The starting design is a 79-residue helical minibinder, and modelling finds no settled way for it to sit on its target, a peptidyl-prolyl cis-trans isomerase.

Target sequence: MAKIATIETNKGTLTAELFAGEAPKTVENFEKLANSGFYDGVKFHRVIPDFVVQGGDPQSRDLPEGDRRIGSGGPGWQIPCETKGNPHTHKVGALSMAHAGRDTGGSQFFLVLSESNTRHLNGVHTVYGQVTEGLEILPTIVQNDHMVSVRVADVD

Starting binder: MASNRSRRLSPEAKEALRELAPEWERMSVAEREARSREVAERFGVLEEVVDIYLYELIGQRGSSLYLEEEELDEALEKV

Predicted complex (target, then binder):
């Protein structure tokens, strides 16, 4: 039972396979947030070339650009890291869970731009998906680009 | 089995990298590579170790990507 995320951005659409078998709680959390419209209009508030594209803070939609609170937001709950027994690593286009220490992830996530520059995150951040279509869009995303919509569907 | 370059950052190297990180974050990729190479040569450390430490420092801003100091030292031993 494969789960596919369709992440529509103002720069184009990414399609990602989600690893529900290896990161079931993280995937379930992402699916719930996405399909409820939580990410609609949310920005990529931290984009660092040759490193990561980070987003998923709802404050980035709701607060003026540059507000110091952006980066601290989440959905009002936290989920555990699912790194034990998870064989997936931070390859280019990996979808991974942002956090401020183990077991503090909420809604923020990042997409990997460089495998070599993120390998220290292996085993520390839950890799829960992989972009399979639209990889060429990732390096075109700049800070404060936004998600138009994010939807998760089962595919058989 | 003699390597001239270490995977371990001295306290002095870590301080130099903390001072560099804000400027390094704003550099082009090519400039980042050149500056990382300079630090690696100065402290006798693998360039990849310098890069990973700098990426961790800039990722920690905003408390959005984070490793404890011991976890980072351990990760660097694996590069």

Every structure here is computed, and every verdict on binding is a prediction from a modelled interface, not a measurement. Each design makes one substitution in the reference, the best binder so far.

Give a verdict on p.Glu25Gln, in helix 1: is predicted binding tighter, looser or the same?

Result: Looser, by prediction, so Glu25 stays. The amide removes a negative charge at little change in size. Neither design docks convincingly, so contacts cannot explain the decline.

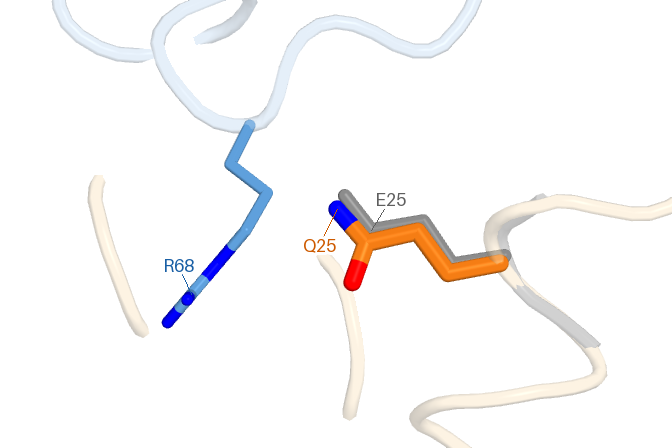
p.Glu25Gln near target Arg68, with the old binder laid onto the new pose, the old side chain gray, the new one orange and the target blue. In every panel, a dashed line is a polar contact in that particular model; the text counts only contacts that most of the models share.

Compared with the reference, does p.Tyr55His, in helix 3, improve predicted binding?

Result: No, predicted binding is on a par, and Tyr55 stays. The smaller, more polar ring leaves the binder's placement just as uncertain.

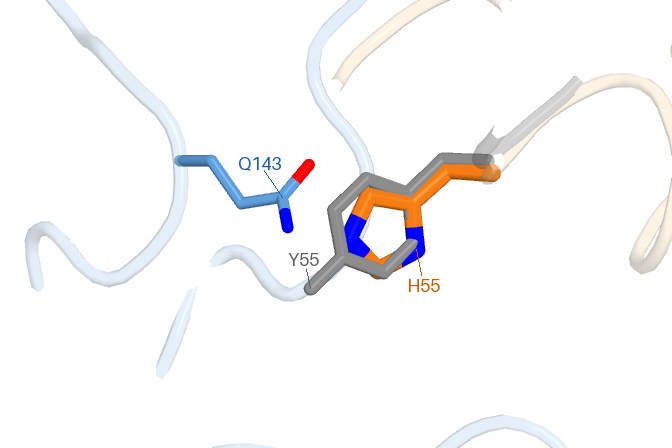
p.Tyr55His near target Gln143, with the old binder laid onto the new pose.

Which way does p.Leu67Ile, in the loop between helices 3 and 4, shift predicted affinity?

Result: Upward; predicted affinity rises, and this design becomes the reference. The binder now has a defined pose, with its Ile67 against target His120 and Val124. The two side chains are equally large and both hydrophobic, so branching nearer the backbone probably fits this patch better.

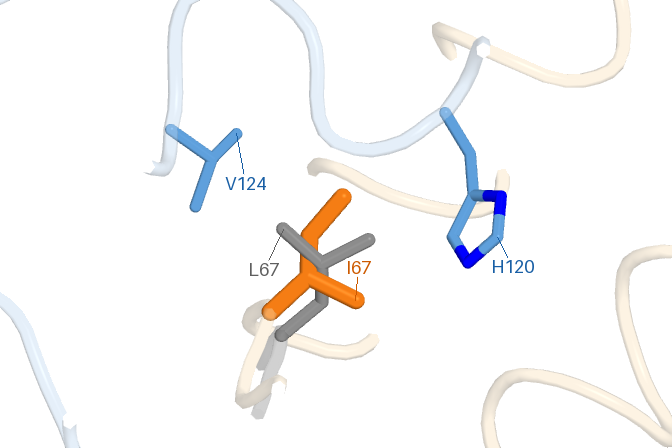
p.Leu67Ile with target His120 and Val124.

Is p.Ser63Gly, in the same loop, likely to hurt the interaction?

Result: No, it is predicted to help, and Gly63 is carried forward. Either residue only grazes target His99 and Ala100, so contacts do not explain the gain. Glycine may let the loop bend in a way that serine resists.

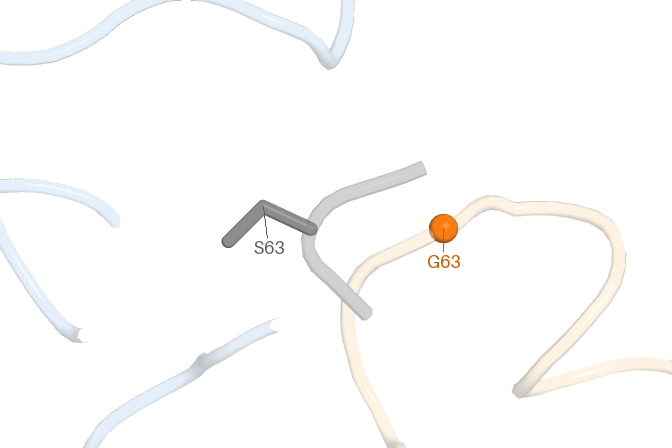
p.Ser63Gly, with the old binder laid onto the new pose and no target residue close enough to draw.

Is modelled binding tighter, looser or the same with p.Gly62Pro, at the end of helix 3?

Result: Far looser in the model, so Gly62 stays. The glycine lightly touches target Arg46, whereas with proline the binder has no reliable placement. Proline's rigid ring and missing backbone hydrogen may distort the turn from helix into loop.

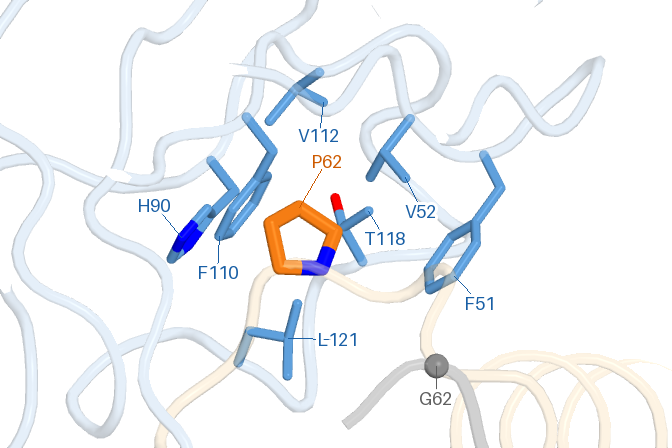
p.Gly62Pro laid onto the reference pose, with target residues including Phe51, Val52, Phe110 and Leu121.

Does p.Tyr55Arg, in helix 3, improve on the reference's predicted binding?

Result: No, predicted binding declines sharply, and Tyr55 stays. The tyrosine rests against target Phe51 and Asn117, while the arginine meets target Gln143 in a different pose. A flexible, charged side chain seems a poor replacement beside the phenyl ring.

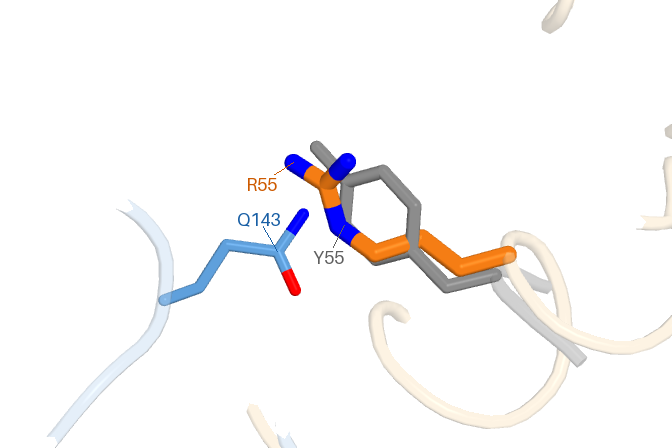
p.Tyr55Arg with target Gln143, the old binder laid onto the new pose.

Predict the direction in which p.Ile52Asn, in helix 3, shifts affinity.

Result: Steeply downward, by prediction, so Ile52 is kept. The isoleucine lies against target Arg119 and His120, and with asparagine the docking becomes uncertain. A polar amide probably cannot replace nonpolar packing against those residues.

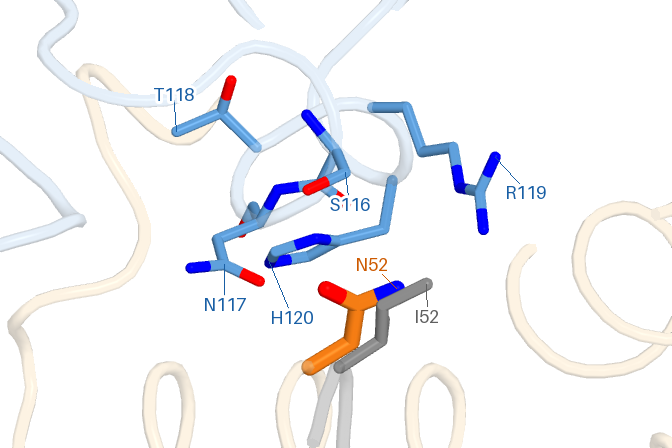
p.Ile52Asn laid onto the reference pose, with target Ser116 through His120.

Is p.Tyr55Leu, in helix 3, likely to harm the interaction?

Result: No, the modelled interaction stays about the same, and the reference is unchanged. Leucine keeps tyrosine's contacts with target Phe51 and Asn117, suggesting that a hydrophobic side chain suffices in this design. Elsewhere, binder Val29 leaves target Asp50, binder Ile52 leaves target Arg119, and binder Arg32 loses its hydrogen bond to the backbone of target Pro49, all without evident cost.

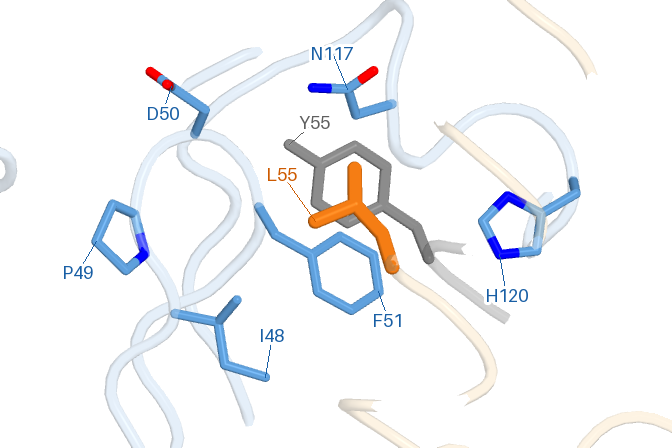
p.Tyr55Leu with target residues including Phe51 and Asn117.

What is the verdict on p.Tyr66His, in the loop: tighter, looser or the same predicted binding?

Result: Looser, as computed, so Tyr66 stays. Histidine keeps the backbone hydrogen bond to target His125 and the packing against target Ala100, but no longer reaches target Gly101. That lost contact need not be the cause, since the ring's greater polarity may itself suit this surface poorly.

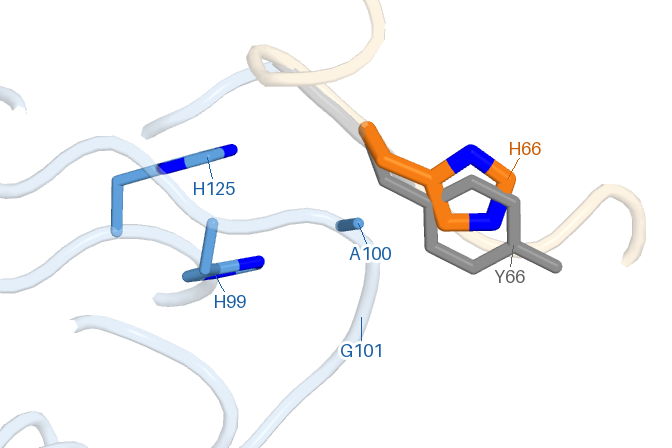
p.Tyr66His with target His99, Ala100, Gly101 and His125.

Against the reference, does p.Glu71His, in helix 4, improve modelled binding?

Result: No, modelled binding declines greatly, and Glu71 stays. The glutamate forms a salt bridge with target Arg102, while the histidine design finds no dependable pose. A mostly neutral ring cannot supply the negative charge, which likely accounts for the loss.

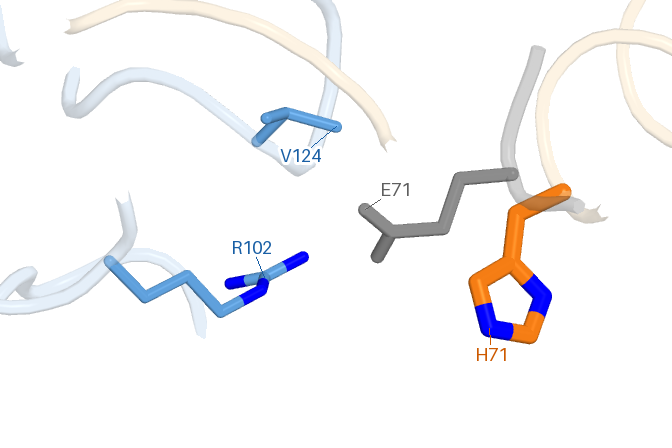
p.Glu71His laid onto the reference pose, with target Arg102 and Val124.

In which direction does p.Ile52Thr, in helix 3, move expected affinity?

Result: Downward; expected affinity drops a long way, so Ile52 stays. Isoleucine's packing against target Arg119 and His120 gives way to an unsettled pose. Threonine branches like isoleucine but is shorter and polar, so, together with asparagine, it points to a need for hydrophobic bulk.

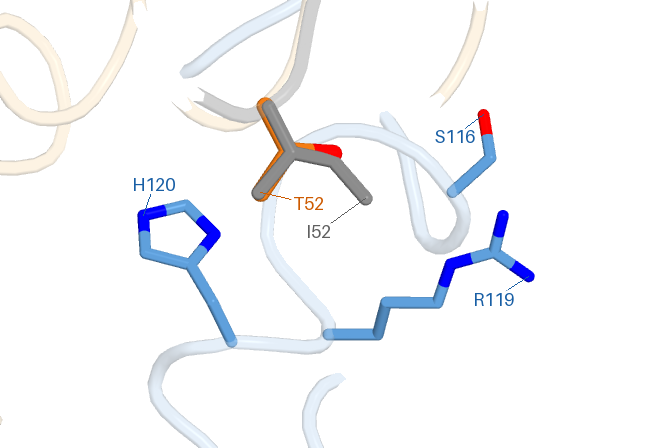
p.Ile52Thr laid onto the reference pose, with target Ser116, Arg119 and His120.

Would you expect p.Glu56Ala, in helix 3, to hurt the interaction?

Result: No, it is predicted to help greatly, and this design becomes the reference. Glutamate presses against target His120 and hydrogen-bonds to it, whereas alanine hardly reaches it. Less contact does not by itself explain a gain. Possibly the glutamate crowds the histidine, or partly burying its charge costs more than the bond repays.

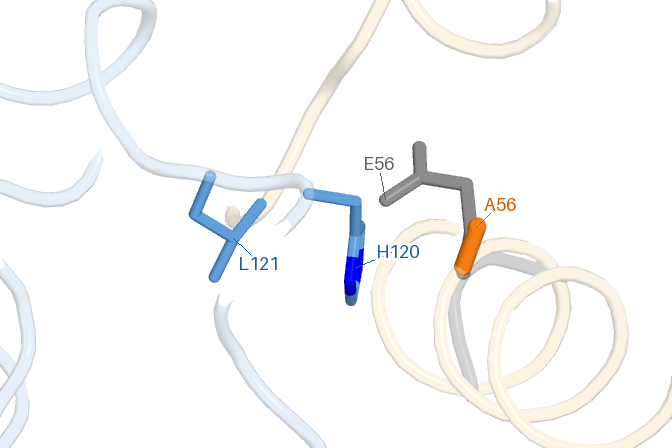
p.Glu56Ala with target His120 and Leu121.

With binder Ala56 in place, does p.Tyr55Leu make predicted binding tighter, looser or the same?

Result: Looser, by prediction, so Tyr55 stays. In this reference the tyrosine also hydrogen-bonds to target Asn117. Leucine keeps the packing against target Phe51 and Asn117 but cannot make that bond. Binder Ile58 also loses contact with target Ile48 and Phe51. These losses apparently outweigh any relief from separating the like charges of binder Glu33 and target Asp50. A substitution's effect can thus depend on its neighbours.

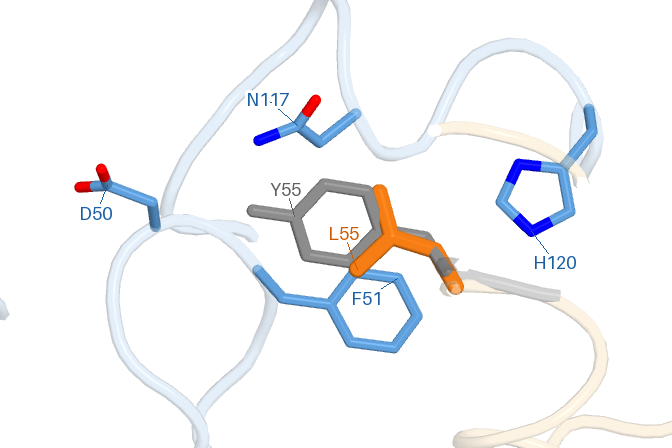
p.Tyr55Leu with target Asp50, Phe51, Asn117 and His120.

Is predicted binding better than the reference's with p.Leu72Tyr, in helix 4?

Result: No, predicted binding is much weaker, and Leu72 stays. Leucine sits against target His120, and with tyrosine the binder cannot be placed with confidence. The larger, rigid ring may not fit the space.

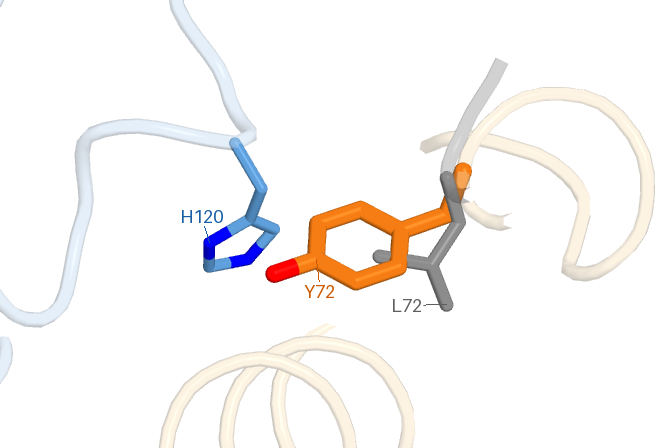
p.Leu72Tyr laid onto the reference pose, with target His120.

Predict which way p.Lys78Glu, in helix 4, shifts affinity.

Result: Neither way; predicted affinity is about unchanged, and Lys78 stays. Lysine makes no lasting contact, and glutamate only brushes target Arg119. The position seems too peripheral for a charge reversal to matter.

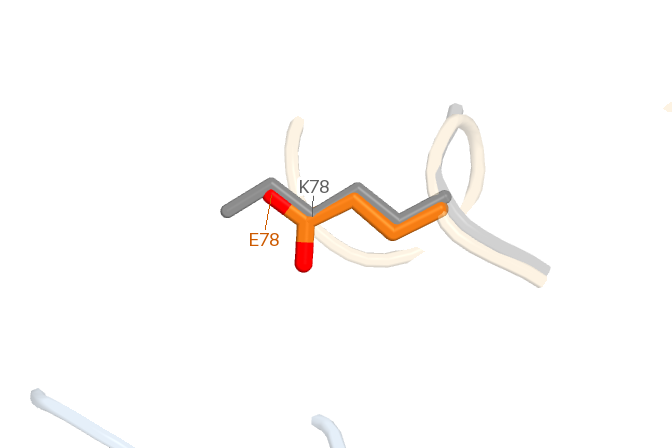
p.Lys78Glu, with no target residue close enough to draw.

Is p.Arg61Glu, in helix 3, likely to weaken the modelled interaction?

Result: No, the modelled interaction stays much the same, and Arg61 is kept. The arginine lies near the like charge of target Arg46. Reversing it might look helpful, but glutamate scarcely touches that residue and forms no salt bridge, which may be why nothing is gained.

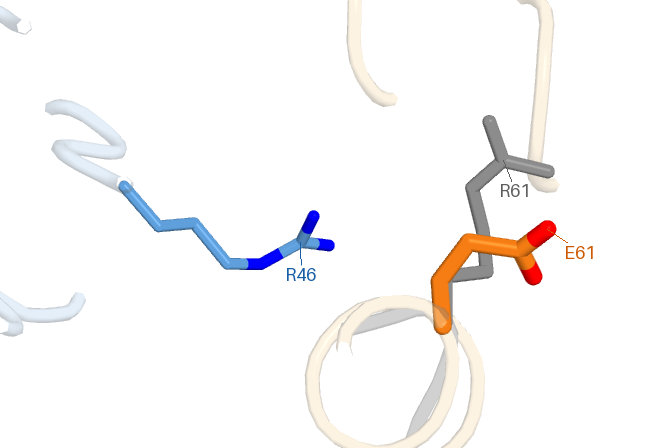
p.Arg61Glu with target Arg46.

Give a verdict on p.Tyr66Met, in the loop: tighter, looser or the same computed binding?

Result: About the same, as computed, so Tyr66 stays. Methionine preserves the backbone hydrogen bonds with target His99 and His125 and the packing against target Ala100. Contact with target Gly101 goes, as does that between binder Leu65 and target Leu121. Since histidine also misses target Gly101, its polarity is the likelier fault, although it is judged against an earlier reference.

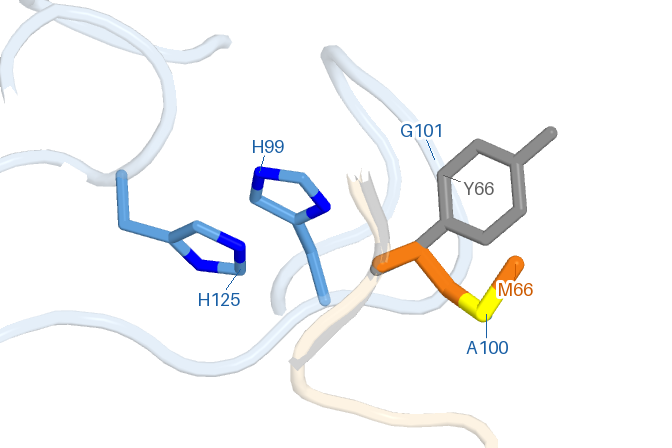
p.Tyr66Met with target His99, Ala100, Gly101 and His125.

Compared with the reference, does p.Tyr66Phe, in the loop, improve expected binding?

Result: No, expected binding is on a par, and the reference stands. Phenylalanine matches tyrosine's packing against target Ala100 and Gly101 and its backbone bonds with target His99 and His125. The hydroxyl appears dispensable.

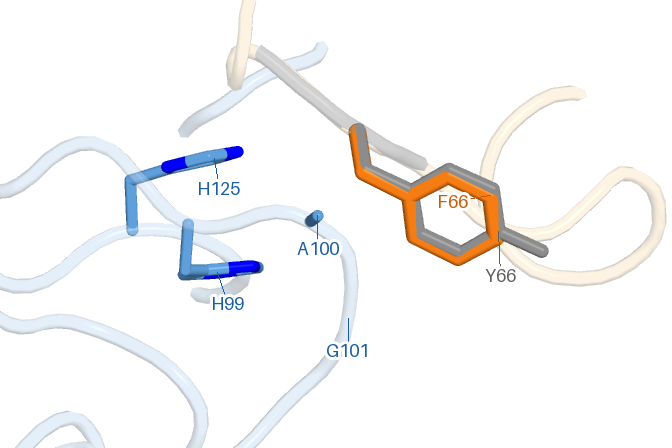
p.Tyr66Phe with target His99, Ala100, Gly101 and His125.

Which way does p.Ile67Glu, in the loop, move predicted affinity?

Result: Downward; predicted affinity falls steeply, so Ile67 stays. Isoleucine nestles against target His120 and Val124, while glutamate leaves the binder without a clear pose. A charged group is probably costly to bury on this patch.

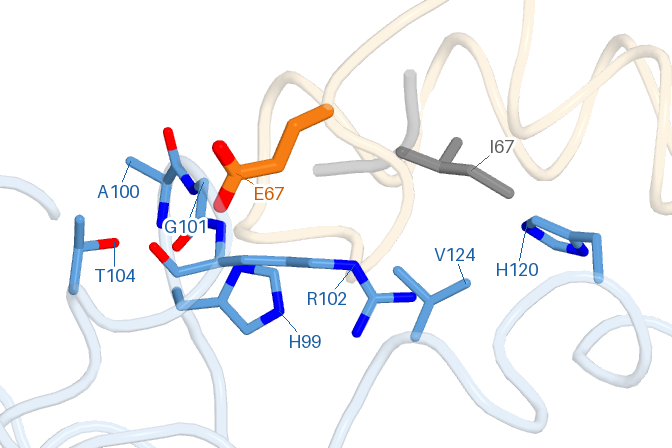
p.Ile67Glu laid onto the reference pose, with target residues including Arg102, His120 and Val124.

The best design overall is p.Glu56Ala + p.Ser63Gly + p.Leu67Ile. It has a confidently modelled interface and is predicted to bind far better than the start.

Final binder: MASNRSRRLSPEAKEALRELAPEWERMSVAEREARSREVAERFGVLEEVVDIYLYALIGQRGGSLYIEEEELDEALEKV

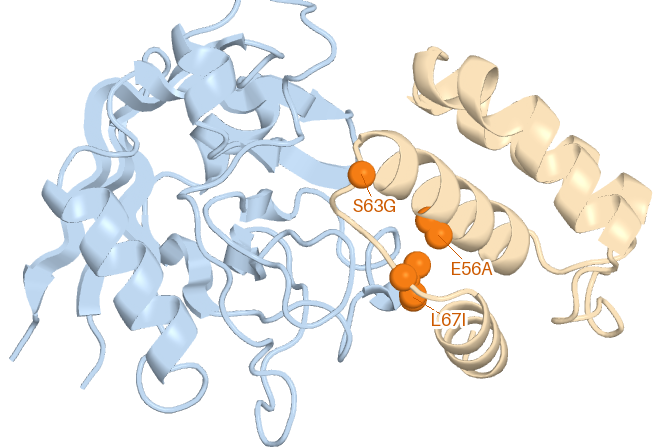
The whole final complex, with the target pale blue, the binder pale orange and the side chains that differ from the start as orange spheres.

The predictions favor a binder that surrounds target His120 with aliphatic side chains: Ile52, Ile67, Leu72 and the untested Ala75. Binder Ile52 also meets target Asn117 and Arg119, and binder Ile67 meets target Val124. Nearby, at binder position 56, small, neutral alanine is strongly preferred to glutamate.

Target Phe51 anchors another hydrophobic patch, covered by binder Tyr55, Ile58 and Leu65, with the leucine also reaching target Val52, Phe110 and Leu121. Of these binder positions only 55 is varied, and tyrosine is preferred to leucine once it hydrogen-bonds to target Asn117.

In the binder's loop, the predictions favor glycine at 63 and a large, mostly nonpolar residue at 66, whether tyrosine, phenylalanine or methionine. Binder Ser64 and Tyr66 pair their backbones with that of target His99. Binder acids Glu71 and Glu25 form salt bridges with target Arg102 and Arg46 respectively, while reversing the charge at binder position 61 or 78 matters little.

On the binder, the predictions argue against small polar residues at 52, arginine at 55, glutamate at 56 or 67, proline at 62, histidine at 66, tyrosine at 72, and giving up the acid at 25 or 71.